The target is an RNA polymerase sigma-70 region 2 domain-containing protein from Synechococcales.

Target sequence: MNAQQRAFACRHLGLAHQQAQRFAHRWAMPVEELIGPAYEGLCKGAIGFDASRGHRPSSYLVAKVKGELLHHLRDTGFALRISHSLRELWIRSRKPRALGLSDAEIAAQLRVPLPTWLECRRACGQRPAPLPEA

Starting minibinder sequence: SDDLDEILNLIDKSPKVSEQDFLMFFKLFASDKENREKYAKKFGKILKSKGVSKEQIKEGKKLLEDFLKSQENLSDKEKEEIYNILERHFLN

Here is the predicted structure of the unmutated complex.
């Protein structure tokens, strides 16, 4: 990246920060994990921007930053880690719980350690299950 | 939305479709009420072009059901609507 492109990226750092904060909120992630990828997207945008094509710099750069953030989320498996949360385990436990299985039997059926299941029950068991099945 | 377009483009460029790809698509799809038929069709075409197996479609359907059950901010009516649109276009 040349000096002109670097200066261009520096002038638009606010765009990267704004998008990182929006992604942090939407995906329940620490913004600190998203700053690097947001800057990478901004830099890629600064290298690729062609003013002769008539695009506004902010629109083009925002698209590049958002793309890099999505790529990062996809590669890190963060959404998959969310789906393996205690809430997901609680949802999977609904049928065994309705059948009246013991905690040990539920843990065995779900293929998780008993302590993991007990943590799930403690954290989620005082609230209703997710909305009823259709 | 721009996020749905970008995630679909990333998935389309990949040699395989992952469980992560399904979950990210579902989350963005559920949060964007506009052009749902369009995006459901796009995802279905990508799955077909990738040669996704019947077993992978079955796993995707299960993932969708589990995802929707976990969505506390969606009504039962909204969950049913989302499921029906996606089933028509990519769970074939």
């Amino acid at each position: 990246m040349n000096a002109q492109q670097r200066a261009f990226a520096c002038r638009h750092l606010g765009l990267a920060h704004q998008q990182a904060q929006r992604f942090a909120h939407r995906w329940a992630m620490p913004v600190e994990e998203l700053i690097g990828p947001a800057y990478e997207g901004l830099c890629k945008g600064a290298i690729g921007f062609d003013a002769s094509r008539g695009h506004r710099p902010s629109s083009y750069l925002v698209a590049k930053v958002k793309g890099e953030l999505l790529h990062h989320l996809r590669d890190t498996g963060f959404a998959l880690r969310i789906s393996h949360s205690l809430r997901e385990l609680w949802i999977r436990s609904r049928k065994p719980r309705a059948l009246g299985l013991s905690d040990a039997e539920i843990a065995a059926q779900l293929r998780v350690p008993l302590p993991t299941w007990l943590e799930c029950r403690r954290a989620c068991g005082q609230r209703p299950a997710p909305l009823p099945e259709a | 939305s721009d996020d749905l377009d970008e995630i679909l483009n990333l998935i389309d460029k990949s040699p395989k479709v992952s469980e992560q790809d399904f979950l990210m698509f579902f989350k963005l799809f559920a949060s964007d009420k506009e052009n749902r038929e369009k995006y459901a069709k796009k995802f279905g075409k990508i799955l077909k072009s990738k040669g996704v197996s019947k077993e992978q479609i079955k796993e995707g359907k299960k993932l969708l059901e589990d995802f929707l059950k976990s969505q506390e901010n969606l009504s039962d009516k909204e969950k049913e609507e989302i499921y029906n649109i996606l089933e028509r276009h990519f769970l074939n």

All structures and binding effects here are model predictions, and experiments might show otherwise.

The mutant S70→L is predicted to underperform the starting design, the incumbent for now, by a wide margin. S70 lies in helix 4 of the binder and has no lasting contact with the target, yet with leucine there the binder cannot be placed reliably. Exchanging a small hydroxyl for a bulky hydrocarbon might disturb the binder's own structure, but the contacts do not explain the loss.

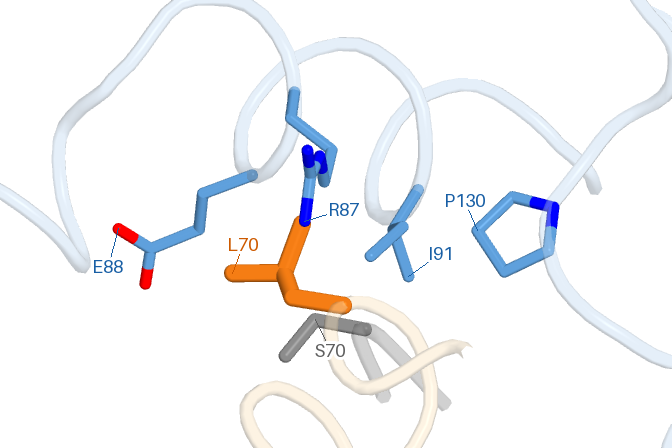
S70→L overlaid on the incumbent's pose, with the old side chain in gray, the new one in orange, and target residues R87, E88, I91 and P130 in blue. Here and below, any dashes link polar atoms that lie close in one sampled model; some don't hold up in repeat predictions, and the text doesn't count them.

The mutation Q20→M, in helix 2, hurts predicted binding. The binder's Q20 hydrogen-bonds to the backbone of target L73 and rests against R74, G77 and L80. Methionine has a similar reach but lacks the amide, and the mutant has no dependable binding mode. This suggests that the polar tip of glutamine matters as well as its length.

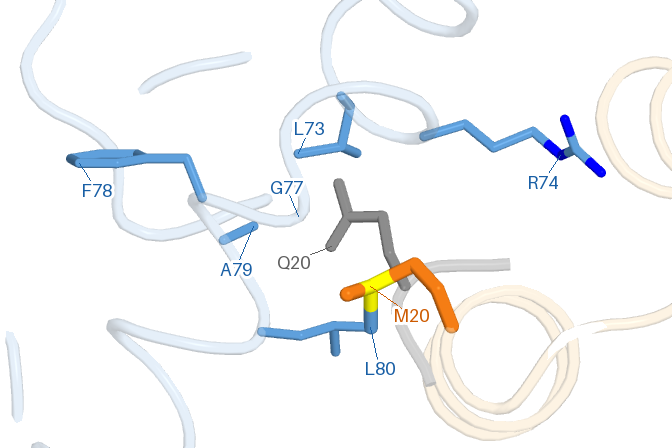
Q20→M beside target residues L73, R74, G77, F78, A79 and L80.

For the binder carrying S31→Y, modelled association is disfavored relative to the incumbent. S31, farther along helix 2, forms a hydrogen bond with target R26. Tyrosine also offers a hydroxyl, but holds it at the end of a large, rigid ring. No well-defined complex emerges, perhaps because the ring cannot be accommodated with its hydroxyl near the arginine.

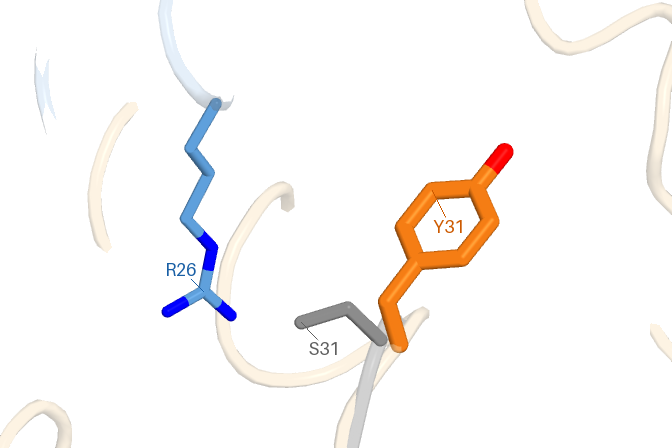
S31→Y overlaid on the incumbent's pose, with target R26.

Mutant S31→E behaves as an improved binder in the predictions. The hydrogen bond to target R26 becomes a salt bridge, and the binder settles into a new position in which its K27 also lies against R26. A carboxylate can accept hydrogen bonds from arginine while complementing its positive charge, which plausibly gives it the advantage over neutral serine. The mutation is carried forward, and this design becomes the incumbent.

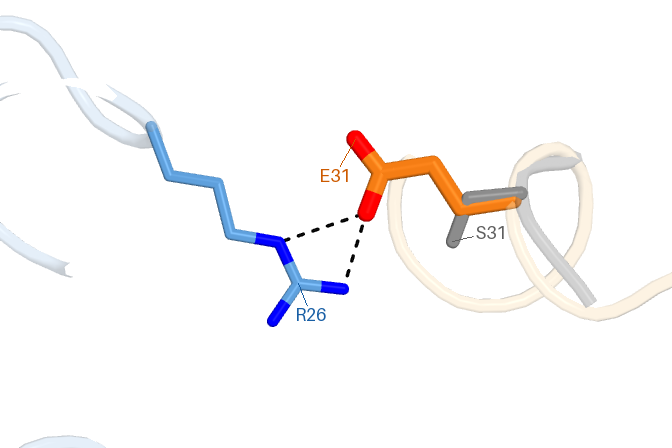
S31→E and target R26, with the previous binder overlaid on the new pose.

With D3→N and E31→N together, predicted affinity worsens sharply. In the incumbent, D3 of helix 1 and E31 of helix 2 both form salt bridges with target R26. Asparagine keeps each position polar but removes its charge, and the mutant finds no reliable placement. Loss of the acidic partners of R26 is a likely cause, although the damage cannot be divided between the two mutations.

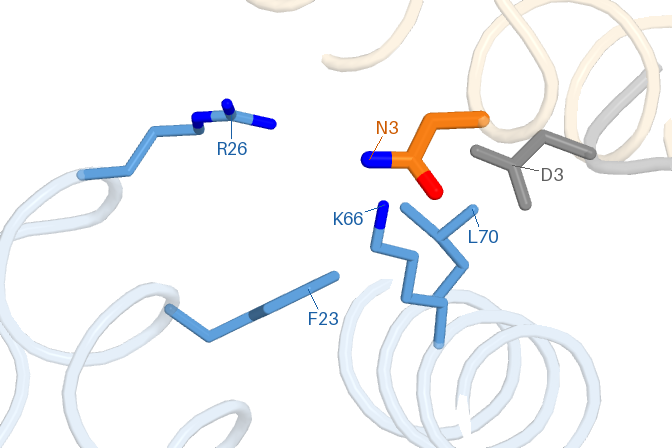
D3→N with target residues F23, R26, K66 and L70.

The mutant E31→I is computed to fall far short of the incumbent. Isoleucine only grazes target R26, where glutamate makes a salt bridge. The binder also moves, so that its K27 loses contact with R26 while its E72 pairs with target R122. That new salt bridge apparently cannot make up for what is lost around R26.

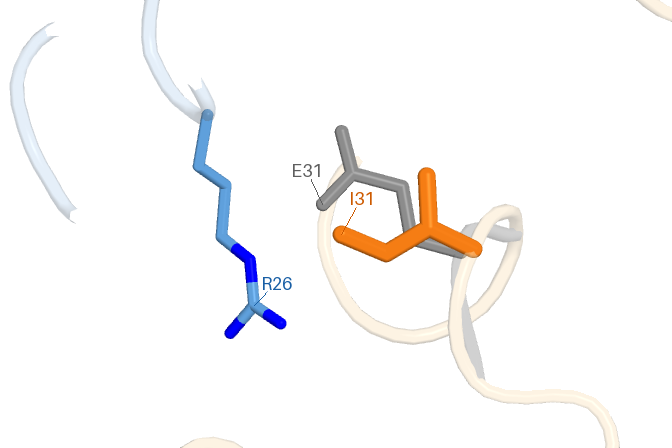
E31→I and target R26, with the incumbent overlaid on the mutant's pose.

Q20→M, now evaluated in the binder that carries E31, greatly hurts predicted binding. In this incumbent, Q20 still hydrogen-bonds to the backbone of target L73, and methionine again leaves the complex poorly defined. The salt bridge at binder position 31 does not seem to make the glutamine dispensable.

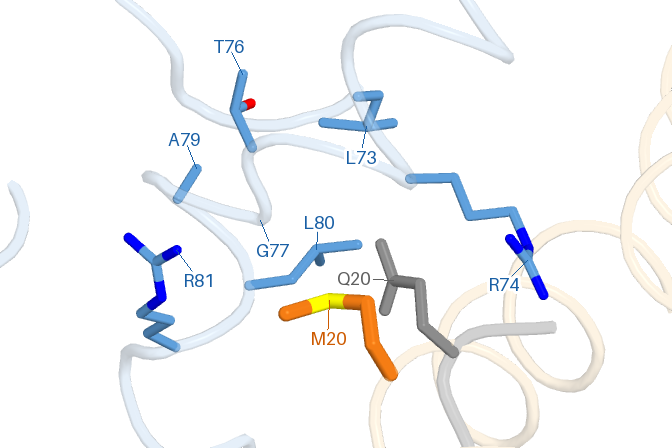
Q20→M among target residues L73, R74, T76, G77, A79, L80 and R81.

For the binder carrying M24→Q, predicted association is strongly disfavored. M24 projects from helix 2 against target W27, L70, L73 and R74. An aromatic ring, leucines and the hydrocarbon stem of an arginine make a largely nonpolar setting that suits flexible methionine. Glutamine is of similar size, but burying its amide would probably cost hydrogen bonds to water with little in return. The mutant has no trustworthy docked position.

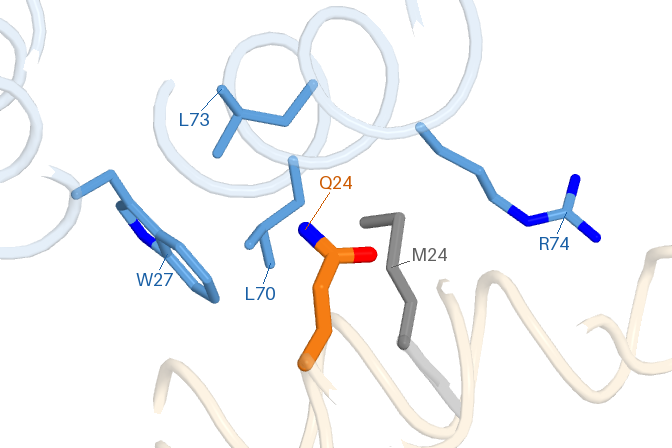
M24→Q with target residues W27, L70, L73 and R74.

Mutant E19→F is modelled as a severely compromised binder. E19 belongs to helix 2 but has no persistent partner on the target, and with phenylalanine the binding mode becomes uncertain. No lost contact accounts for this. Removing a negative charge near a basic target surface, or exposing an aromatic ring, could contribute.

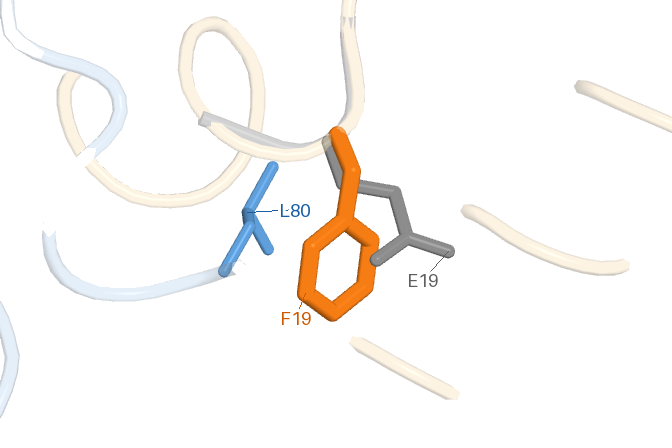
E19→F overlaid on the incumbent's pose, with target L80.

With L23→V, computed affinity drops steeply. In the incumbent, L23 of helix 2 makes no consistent contact with the target. Valine meets target L80 in a rearranged complex, and binder Q20 gains contact with target G77, so the contacts alone do not explain the result. One possibility is that valine, which branches close to the backbone, supports the helix less well than leucine.

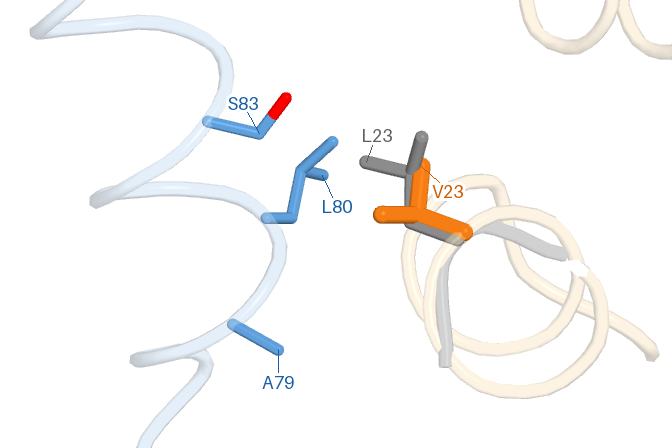
L23→V and target A79, L80 and S83, with the incumbent overlaid on the mutant's pose.

The mutant Q20→W is predicted to trail the incumbent by a long way. It removes the amide that bonds to the backbone of target L73, and no convincing complex forms. Tryptophan has a hydrogen-bond donor of its own, but it is fixed in a broad ring system. Taken with the methionine results, this suggests that the site prefers a slender, polar side chain.

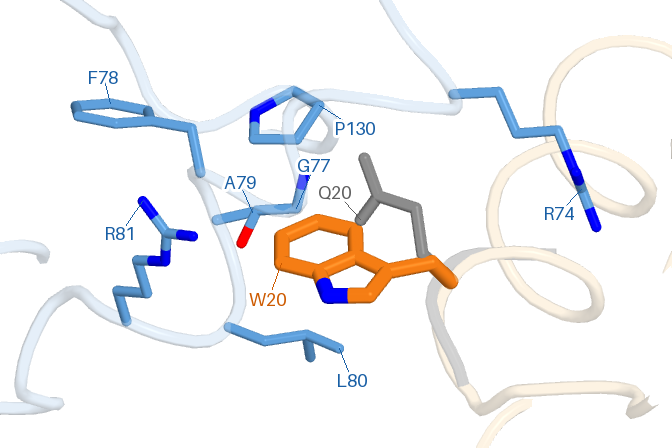
Q20→W overlaid on the incumbent's pose, with target residues including R74, G77, F78, A79 and L80.

The mutation E31→L does great harm to modelled binding. The salt bridge to target R26 gives way to a glancing contact. As the binder repositions, its Q20 gains target G77, but its M24 leaves target W27 and L70, and its K27 leaves R26. Leucine is a good helix former and still fares badly, as isoleucine does, which points to the missing carboxylate as their shared problem.

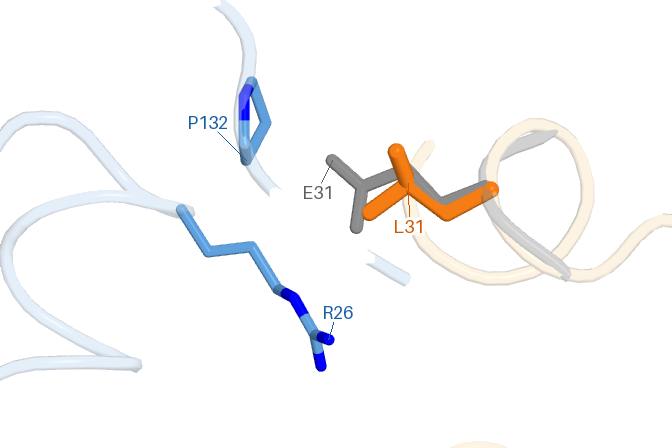
E31→L and target R26 and P132, with the incumbent overlaid on the mutant's pose.

For the binder carrying L10→G, association is predicted to be less favorable than for the incumbent. L10, in helix 1, lies against target H71 and R74. Glycine makes a backbone hydrogen bond to R74 but has no side chain to cover that surface. The lost packing, perhaps with the flexibility that glycine brings to a helix, seems to outweigh the new bond.

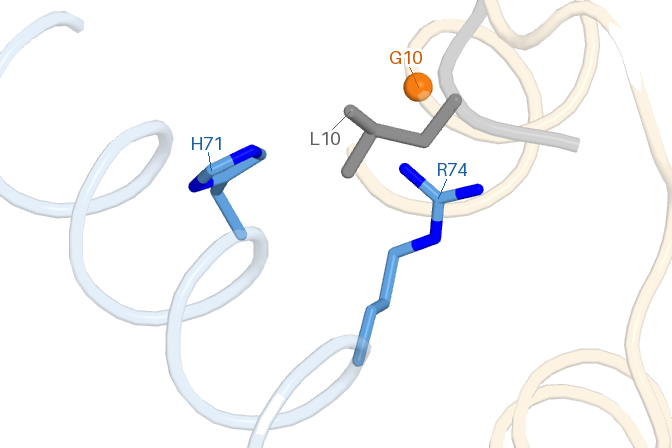
L10→G beside target H71 and R74.

The double mutant I7→L, L10→F behaves as a better binder in the model. Both positions lie in helix 1. I7 only skims target L70 and R74, and L7 likewise skims L70. F10 keeps the contacts of leucine with target H71 and R74 and extends to L70. The binder adjusts its seat, so that its E6 lies along target K66 and forms a salt bridge with it, and its Q20 meets target G77. In exchange, Q20 gives up its bond to the target's L73 backbone, binder M24 loses target L70, and binder K27 loses target R26.

Broader coverage by the aromatic ring is an attractive explanation, but neither mutation is tested alone, so the credit belongs to the pair. Both join E31 in the new incumbent.

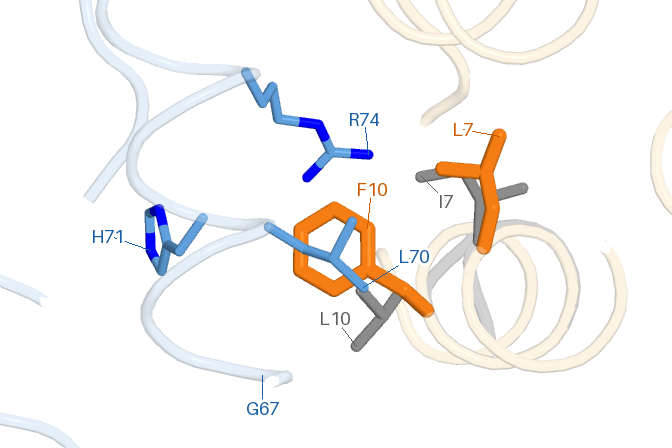
I7→L and L10→F with target G67, L70, H71 and R74, the previous binder overlaid on the new pose.

With L7→H, expected affinity worsens greatly. The binder's L7 has only marginal contact with target L70, yet histidine leaves the complex without a settled arrangement. So light a contact hardly explains so large an effect. A polar ring may fit poorly beside L70, or may upset the packing of helix 1 within the binder.

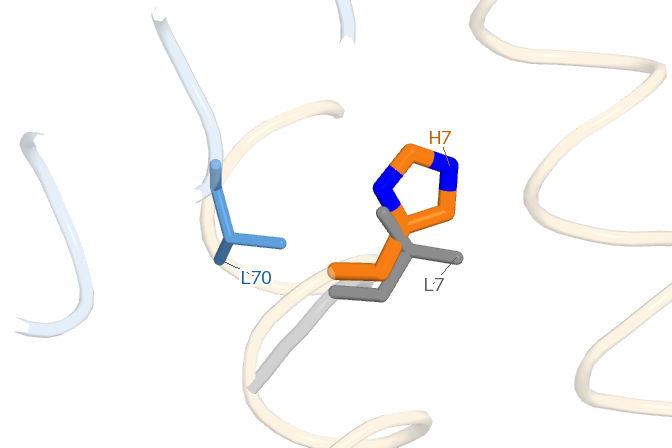
L7→H overlaid on the incumbent's pose, with target L70.

The mutant E6→W is predicted to perform far below the incumbent. E6, in helix 1, both touches target K66 and pairs with its charge. Tryptophan lies against K66 and reaches target A63, but cannot form a salt bridge. The binder is displaced, and its loop residue D32 also loses a salt bridge to target R26. Added nonpolar contact appears to be a poor trade for charge pairing here.

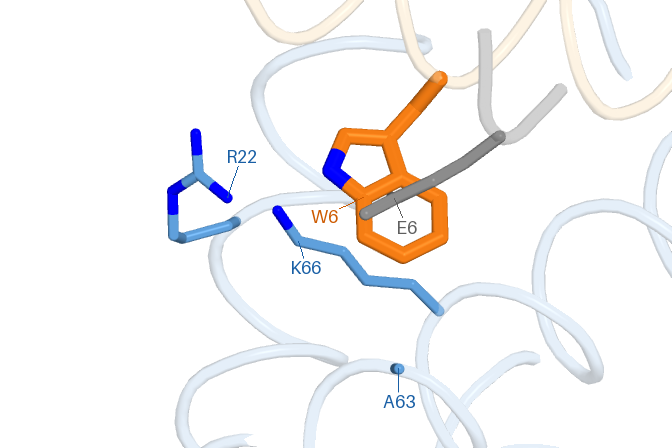
E6→W with target residues R22, A63 and K66.

The mutation E6→D helps predicted binding. Aspartate keeps the salt bridge to target K66, although it no longer nestles against the lysine, and the binder's position changes. Set beside the tryptophan result, this suggests that charge matters more than contact area at position 6. The shorter side chain may hold its carboxylate in place with less loss of freedom, though the contacts do not establish why it is preferred. D6 is carried forward in the incumbent.

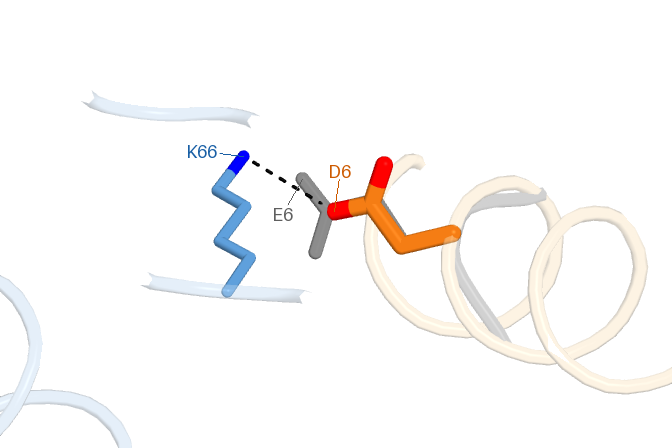
E6→D and target K66, with the previous binder overlaid on the new pose.

For the binder carrying E65→L, computed association is about on par with the incumbent. Neither side chain at this helix 4 position engages the target consistently. The binder sits differently, but the exchange of charge for hydrocarbon brings no evident benefit, as is reasonable for a site outside the interface. The incumbent keeps E65.

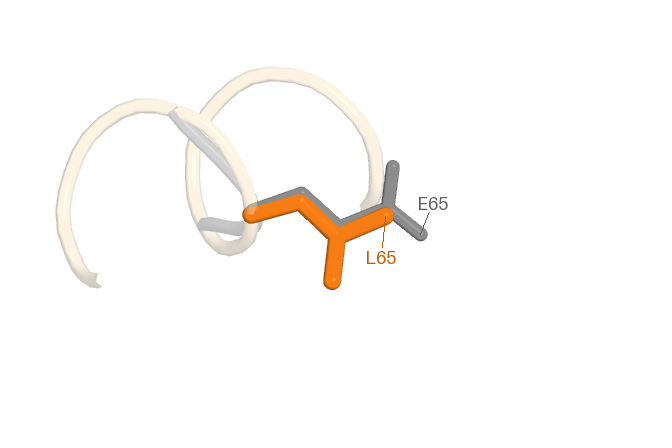
E65→L, with the incumbent overlaid on the mutant's pose and no target residue near enough to draw.

Mutant E87→P behaves in the predictions as roughly equivalent to the incumbent. Position 87, in helix 5 of the binder, has no regular target contact before or after. The docking changes, and binder Q20 no longer rests on target R74. Proline usually strains a helix, so its tolerance here should not be read as evidence that folding is unaffected. The mutation is not kept.

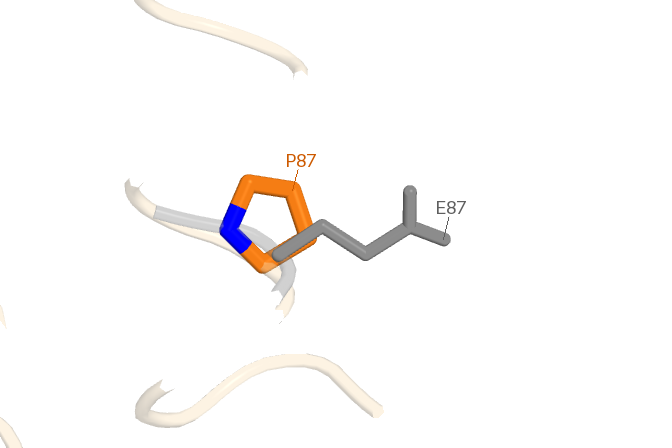
E87→P, with the incumbent overlaid on the mutant's pose and no target residue within drawing range.

The best design overall carries E6→D, I7→L, L10→F and S31→E. It is predicted to bind far better than the starting design, and its interface is modelled with confidence.

Final sequence: SDDLDDLLNFIDKSPKVSEQDFLMFFKLFAEDKENREKYAKKFGKILKSKGVSKEQIKEGKKLLEDFLKSQENLSDKEKEEIYNILERHFLN

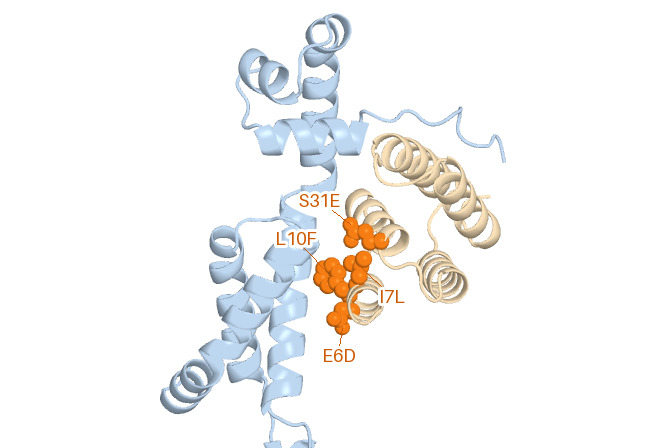
The final complex, with the target in pale blue, the binder in pale orange and the side chains that differ from the start as orange spheres.

The predictions favor a binder that meets this target's basic residues with acidic side chains. In the final design, binder D3 pairs with target R22 and R26, binder E31 and D32 also pair with R26, and binder D6 pairs with target K66. The evidence is clearest at position 31, where glutamate is preferred to serine and to the bulky uncharged residues tried, and at position 6, where aspartate leads glutamate and tryptophan falls far behind.

They also favor nonpolar side chains over the target's W27 and its helical stretch from L70 to R74. Binder F10, accompanied by L7, covers target L70, H71 and R74, while binder M24 fits against target W27, L73 and R74. At the adjoining target loop, glutamine is the preferred residue tried at binder position 20, and in the final complex it bonds to the backbone of target A79. Binder K27 and L28 against target W27, and binder S14 and D21 as polar partners of target R74, add to the interface, though no mutant tests them.

The changes to avoid, by these predictions, are neutralizing the partners of target R26 and K66, placing polar residues at binder positions 7 and 24, removing the side chain at 10, and making 20 hydrophobic. Binder E19, L23 and S70 are also best retained, since a position with little direct contact can still be costly to mutate.